Designing a minibinder against flagellar protein FlgN

The target was FlgN from Methylococcaceae: MAEHAIGETFRQMLQGLGALEQALTAESEALAAALSDPEAIALATQRKQALVMEINGLVQSVDRQLAEQGLATGRAGVESWLAGLPADHDLRNLWQAILDLGHRCKQMNEANGLQIGLLSRRTKDALKILLGGDSISDTYGPDGGGRIASSSRTFYTA

The starting design was a 66-residue minibinder: MLNFDIRDPEDARGLRELIRELLEQRRTLNEAIAAERRVRALIKIIISNVPPEERPYLRRRLAAAR

In silico complex, binder last:
């Protein structure tokens, strides 16, 4: 029955979003650590990326099931499908929980994205200090000649 | 009924946007991680090229810069 199949997919989506929330928390914690460890960040990011692929597959599964019933895909299709159910059906609440948790995950991911930007900036600043004002990124410092091999051995010292 | 024709009419607004953002940010995250790995490798090389008696001071200064 189509109701059972979509309902099972919804439960899997909510479970996947719960795991994604946990992965986003781990990523936030790895980014906030006093000595940022790129391997810890990479592990949390890898888990996050695997979960997004799984959730995307579940979204595509819902779209396929809606199309098989002649409904629109996406949120409009889900809401049309739900409109045919009793007003207090558990699947309506489950869908709302999916949307709410997805929104929460989006806010968490945006915050983590800002922290990645900060890490990138601190990485560039550290390289400028190590190389006498040059950056290893695609832009050297103002004089362009502050490499360790061509500059003073002096690093920042008190 | 198409209640969502303004920007993403076929998508769950927050969920589809979340998936798109996560897929799009993958490259930026990987680049940031790779850059940090390179910094750590360079610090290791720099420390190995100073006399052993200077290494504790240099490590302390580099840690403070992080």

The binder laid its second helix along a helical face of FlgN. At one end, its Leu15, Leu18, Ile19 and Leu22 met a patch including target Leu17, Val52, Val59 and Cys105. The middle passed the target's polar Thr45, Lys48 and Asn109, and the far end reached target Pro38, Thr123, Leu127 and Leu130.

All structures and effects on binding here are a model's predictions, and none was measured. Each mutant was compared with the parent, meaning the best design up to that point.

The first mutant, V39S, had higher predicted affinity and became the parent. Binder Val39 had rested against target Thr123 and Leu127, which the smaller serine only grazed. The binder shifted, however, bringing its Leu42 and Ile43 onto target Leu127. The gain may have come from that repositioning more than from any contact of serine's own.

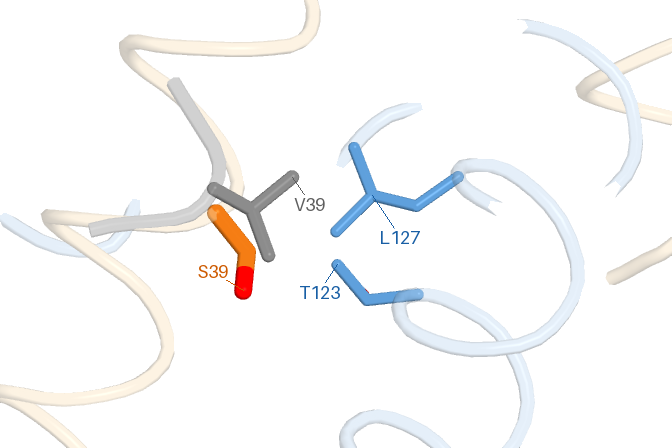
V39S beside target Thr123 and Leu127, with the old side chain in gray, the new one in orange and target residues in blue. Each close-up shows one of several predicted models, with close polar atoms joined by dashes; only those that persist from model to model count as bonds in the text.

With Q25N, R26Q and R66L, predicted affinity fell. The shorter Asn25 lost glutamine's hydrogen bond to target Lys48, although Gln26 picked one up. Leu66 touched target Ala126 but could not make arginine's bonds to the backbone of target Ala32 and Ala33. The pose also moved, and no single swap could be blamed.

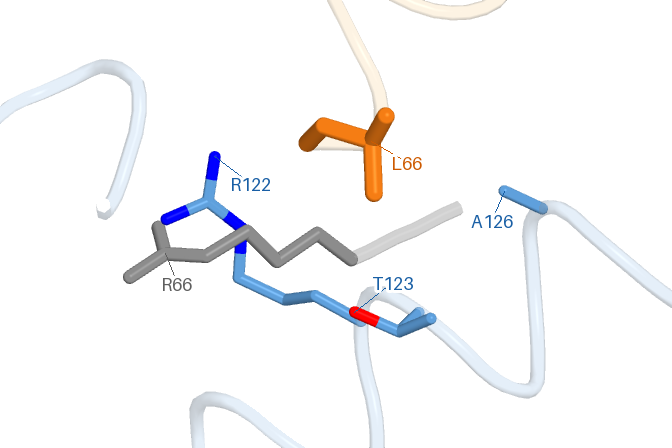
R66L near target Arg122, Thr123 and Ala126, with the old binder laid onto the new pose.

Combining E17K, R40F and R66L lowered predicted affinity sharply, and the model could not place the binder reliably. In the parent, Glu17 lay against target Lys106, where a lysine might be repelled. Arg40 and Arg66 both bonded to the target backbone between Ala32 and Ser36, so losing the two anchors at once may have mattered.

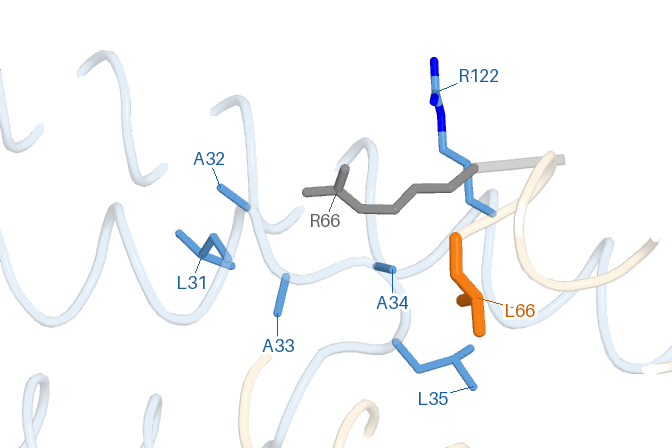
R66L near target Ala32, Ala33, Ala34 and Arg122, with the mutant laid onto the parent's pose.

Predicted affinity was lower for E31R with E36R. Binder position 31 had no lasting contact in either form. Arg36 kept glutamate's hydrogen bond to target Thr123 and added bonds to the backbone of target Leu35 and Ser36, while binder Arg66 lost its bond to target Ala33. These contacts did not clearly explain the drop.

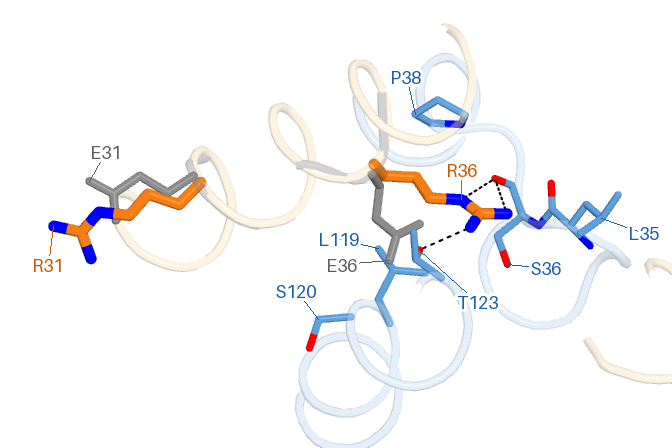
E36R and E31R, with target Leu35, Ser36, Pro38 and Thr123.

A32V, R37K and R40P brought a large fall in predicted affinity, leaving no trustworthy pose. Binder Ala32 had only brushed target Ile116, and lysine retained the charge that Arg37 used to pair with target Glu39. Proline was the likeliest culprit, since it would both disrupt the helix and remove Arg40's bond to target Ser36.

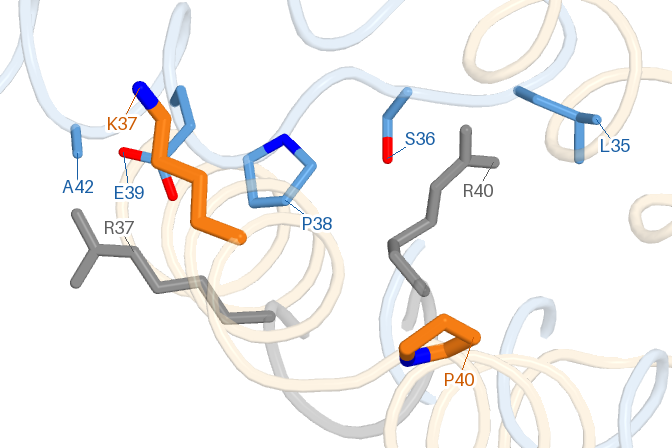
R40P and R37K near target Ser36, Pro38 and Glu39, with the mutant laid onto the parent's pose.

For E21W with L22E, predicted affinity was far lower, and the binding pose was uncertain. Tryptophan could not reproduce Glu21's salt bridge to target Lys106. Leu22 had nestled among target Leu20, Lys48, Val52 and Asn109, and burying a charge in that partly oily spot was probably costly.

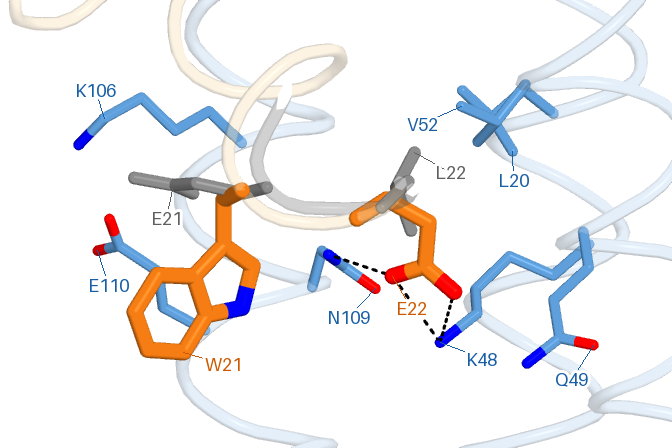
L22E and E21W, with target Leu20, Val52, Lys106 and Asn109.

The mutant carrying L22Y, E36A and I46V also fell steeply in predicted affinity and lacked a dependable pose. Tyrosine may have been too bulky for Leu22's niche. Alanine also removed Glu36's hydrogen bond to target Thr123, and valine shortened a side chain that had rested on target Leu130 and Leu131.

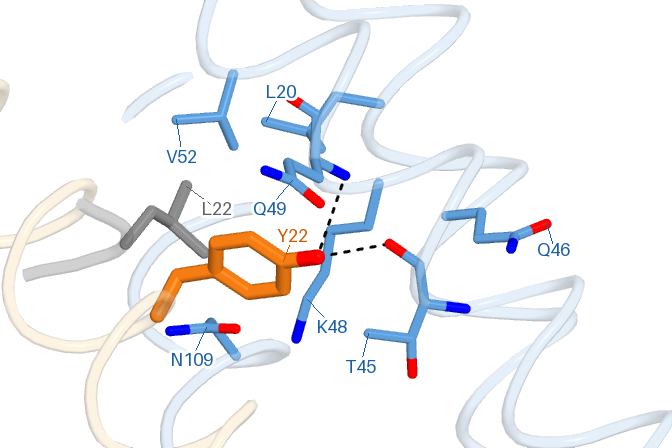
L22Y among target Leu20, Lys48, Val52 and Asn109.

Next came L29R, R37I and R61T, and predicted affinity fell. Binder Leu29 had covered target Thr45 and Ile116. In a shifted pose, Arg29 bonded to target Asn109 but sat near the like charge of target Lys48. Ile37 traded the salt bridge with target Glu39 for contact with Ile41 and Ala42, while position 61 still just skimmed target Ile129. Less favorable charge pairing plausibly contributed.

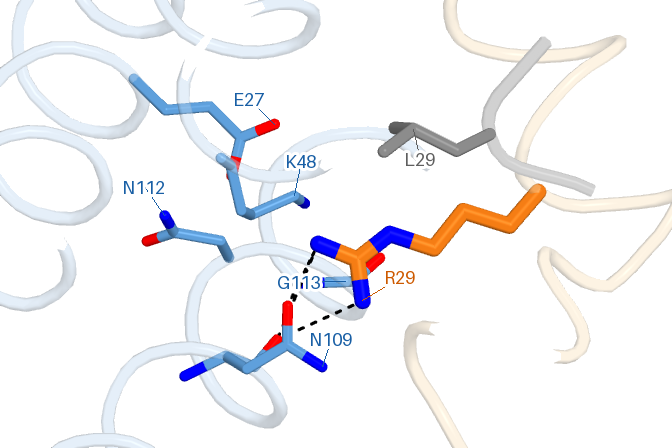
L29R near target Glu27, Lys48 and Asn109, with the old binder laid onto the new pose.

With G14S and R26Q, predicted affinity rose, and both swaps were kept. Neither glycine nor serine at 14 held a steady contact. Arg26 had simply leaned on target Gln49, whereas Gln26 also hydrogen-bonded to target Thr45 and Lys48. The pose shifted, and binder Gln25 gained bonds to target Asn109. A neutral amide probably suited this polar patch beside a lysine, though R26Q had not been enough in its earlier combination.

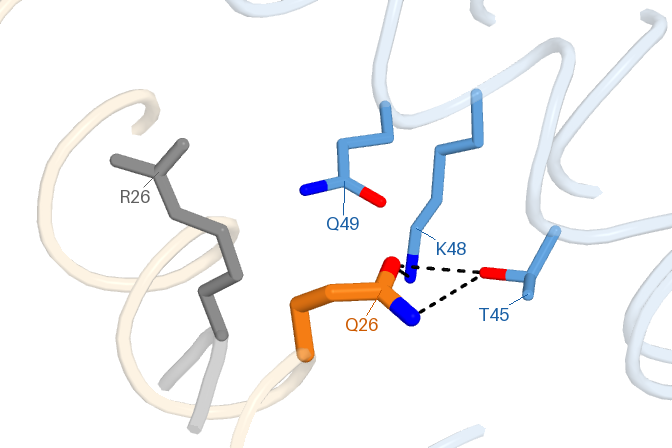
R26Q with target Thr45, Lys48 and Gln49.

E36R, S39V and A65V gave higher predicted affinity and made the new parent. Arg36 lost glutamate's hydrogen bond but lay across target Pro38, Leu119 and Thr123. The restored Val39 reached target Ala126 and Leu130 as well as Leu127, and Val65 added target Ala126 and Leu130 to alanine's contact with Ile129. Fuller coverage of this hydrophobic stretch may explain the gain. Since E36R had been in a losing mutant and removing Val39 had once helped, context evidently mattered.

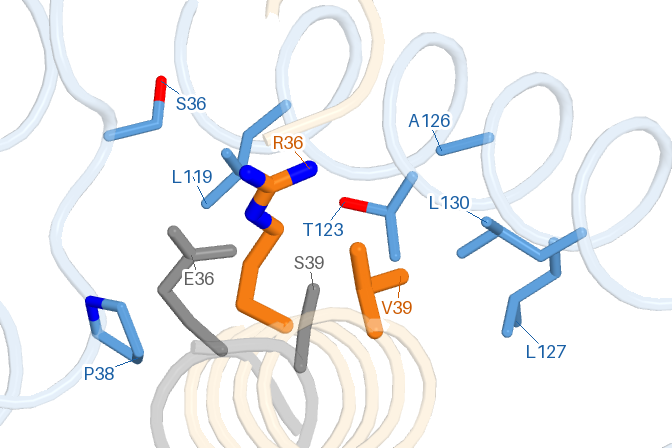
E36R and S39V, with target Pro38, Leu119, Thr123, Leu127 and Leu130.

Predicted affinity was about unchanged by D11E, I45L and E54Y, so the parent stayed. Binder Asp11's salt bridge to target Arg75 disappeared, as did Ile45's contact with target Tyr156 and Glu54's faint touch on target Tyr140. None of the replacements found a steady partner, suggesting that these peripheral contacts contributed little.

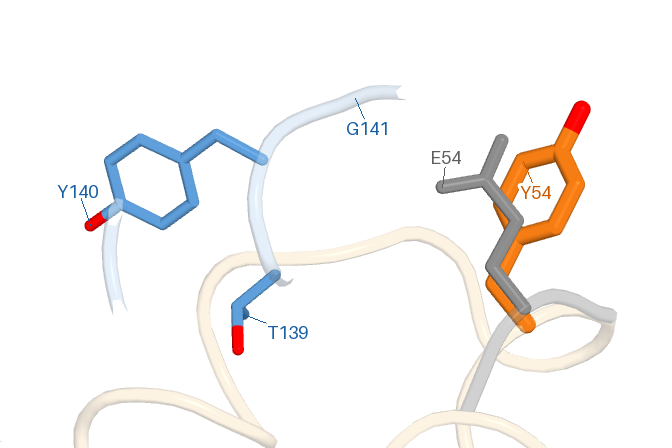
E54Y near target Thr139, Tyr140 and Gly141.

Under L22R, L42V and E54K, predicted affinity dropped a long way. Arg22 still touched target Val52 but lost Asn109, Val42 no longer reached target Tyr156, and Lys54 had no stable partner. The binder moved, and its Gln26 let go of target Lys48. Every mutant replacing Leu22 had now fared much worse, which pointed to that position, although it was never changed alone.

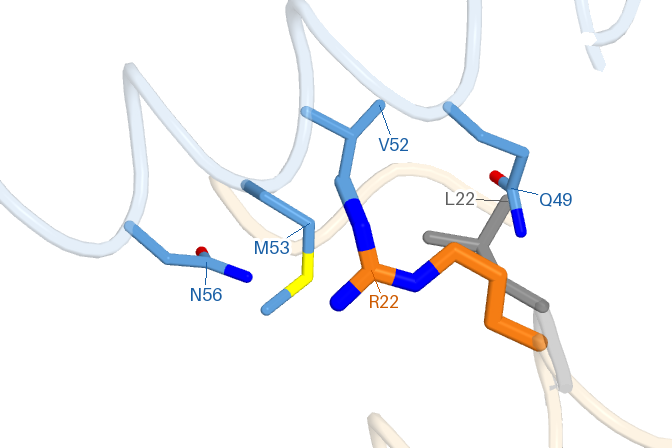
L22R near target Gln49, Val52 and Asn56, with the old binder laid onto the new pose.

L2I, R40N and R66L raised predicted affinity and were carried forward. Binder position 2 had no steady contact either way. Asn40 gave up arginine's bond to the backbone of target Leu35, but binder Arg36 took it over. Arg66 by now only grazed target Leu35, so leucine could settle on target Ala126 with little to lose. That may be why R66L fitted here, after appearing in losing mutants when Arg66 still made hydrogen bonds.

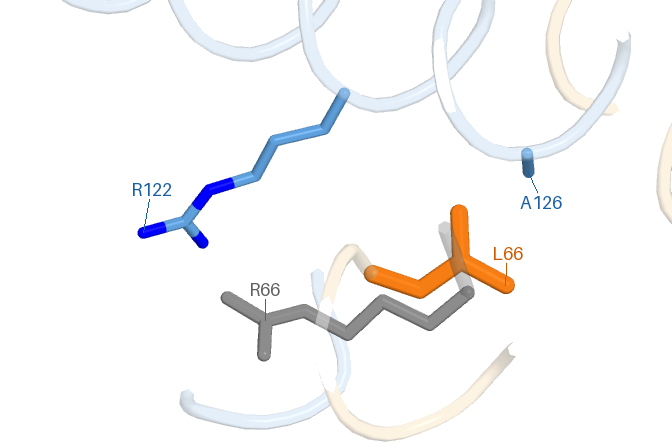
R66L beside target Arg122 and Ala126, with the old binder laid onto the new pose.

R13G, R16Q and I33V left predicted affinity roughly level and were not kept. Gly13 removed a positive charge near target Arg75, and Gln16 sat more closely on target Val59. The smaller Val33 held target Pro38 and Ile41 but lost Ala42. Small gains and losses may have cancelled.

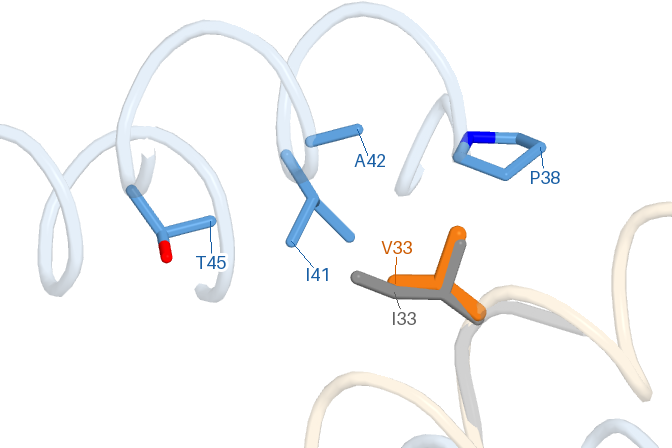
I33V with target Pro38, Ile41 and Ala42.

L15P alone made little difference to predicted affinity, and the parent stood. Leucine had touched target Leu17, Val59 and Ile98, while proline met target Met13 and Trp95 instead. Proline is often tolerated at the start of a helix, as here, and it still offered a nonpolar surface.

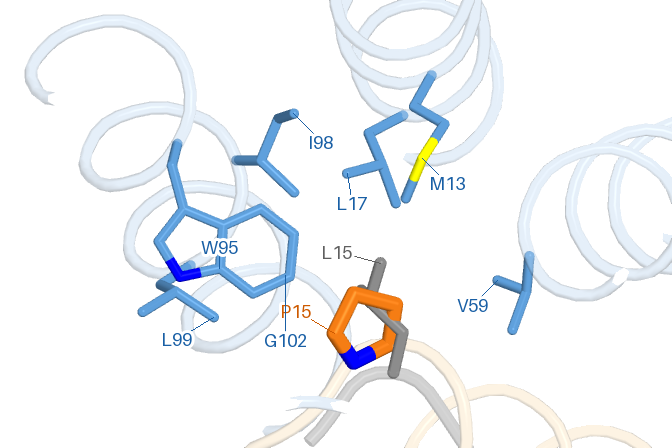
L15P among target Met13, Leu17, Val59, Trp95 and Ile98.

Predicted affinity held about steady with E10L, Q25N and N49Q, and the parent was retained. Leu10 exchanged glutamate's contacts with target Arg75, and its closeness to the like-charged target Glu79, for contact with target Leu99. Asn25 preserved glutamine's hydrogen bonds to target Asn109, so either amide seemed to serve in this pose. Binder position 49 still had no lasting contact.

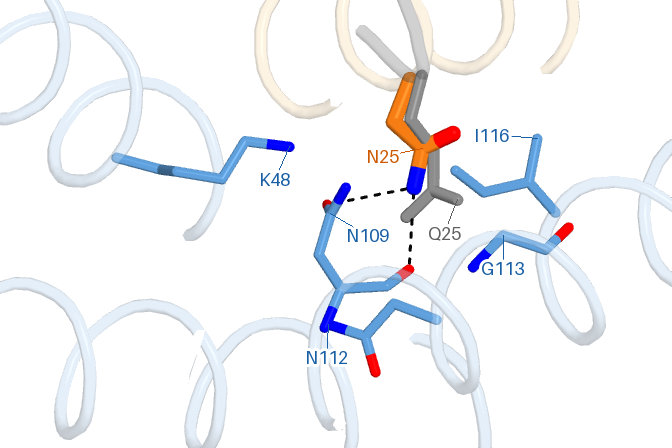
Q25N with target Lys48, Asn109 and Ile116.

The best design overall carried L2I, G14S, R26Q, E36R, R40N, A65V and R66L, with position 39 back at valine. Its interface was modelled with confidence, and its predicted affinity was far higher than the starting design's.

Its sequence was: MINFDIRDPEDARSLRELIRELLEQQRTLNEAIAARRRVNALIKIIISNVPPEERPYLRRRLAAVL

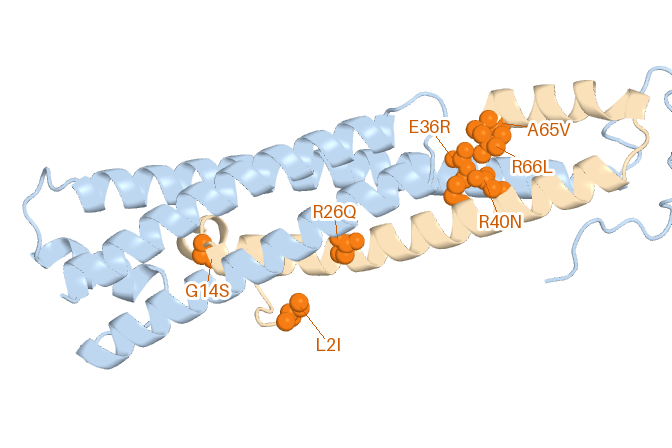
The final complex, with the target in pale blue, the binder in pale orange and side chains that differ from the start as orange spheres.

For this target, the predictions favor a long helix with nonpolar side chains at binder positions 18, 19, 22, 29 and 33, especially leucine at 22 against target Val52 and Asn109. They favor neutral amides at 25 and 26, facing target Asn109 and Thr45, and complementary charges from Glu21 to target Lys106 and Arg37 to target Glu39. At the far end, they favor aliphatic residues at 43, 46, 62, 65 and 66 over target Ala126, Ile129 and Leu130, with the value of Arg36, Val39 and Leu66 depending on their neighbors.

Most swaps were tested in groups, so the warnings are inferences. The predictions argue against a charged or aromatic residue at 22, a positive charge at 29 near target Lys48, proline in mid-helix, and removing hydrogen bonds to the target backbone around Leu35 with nothing to replace them.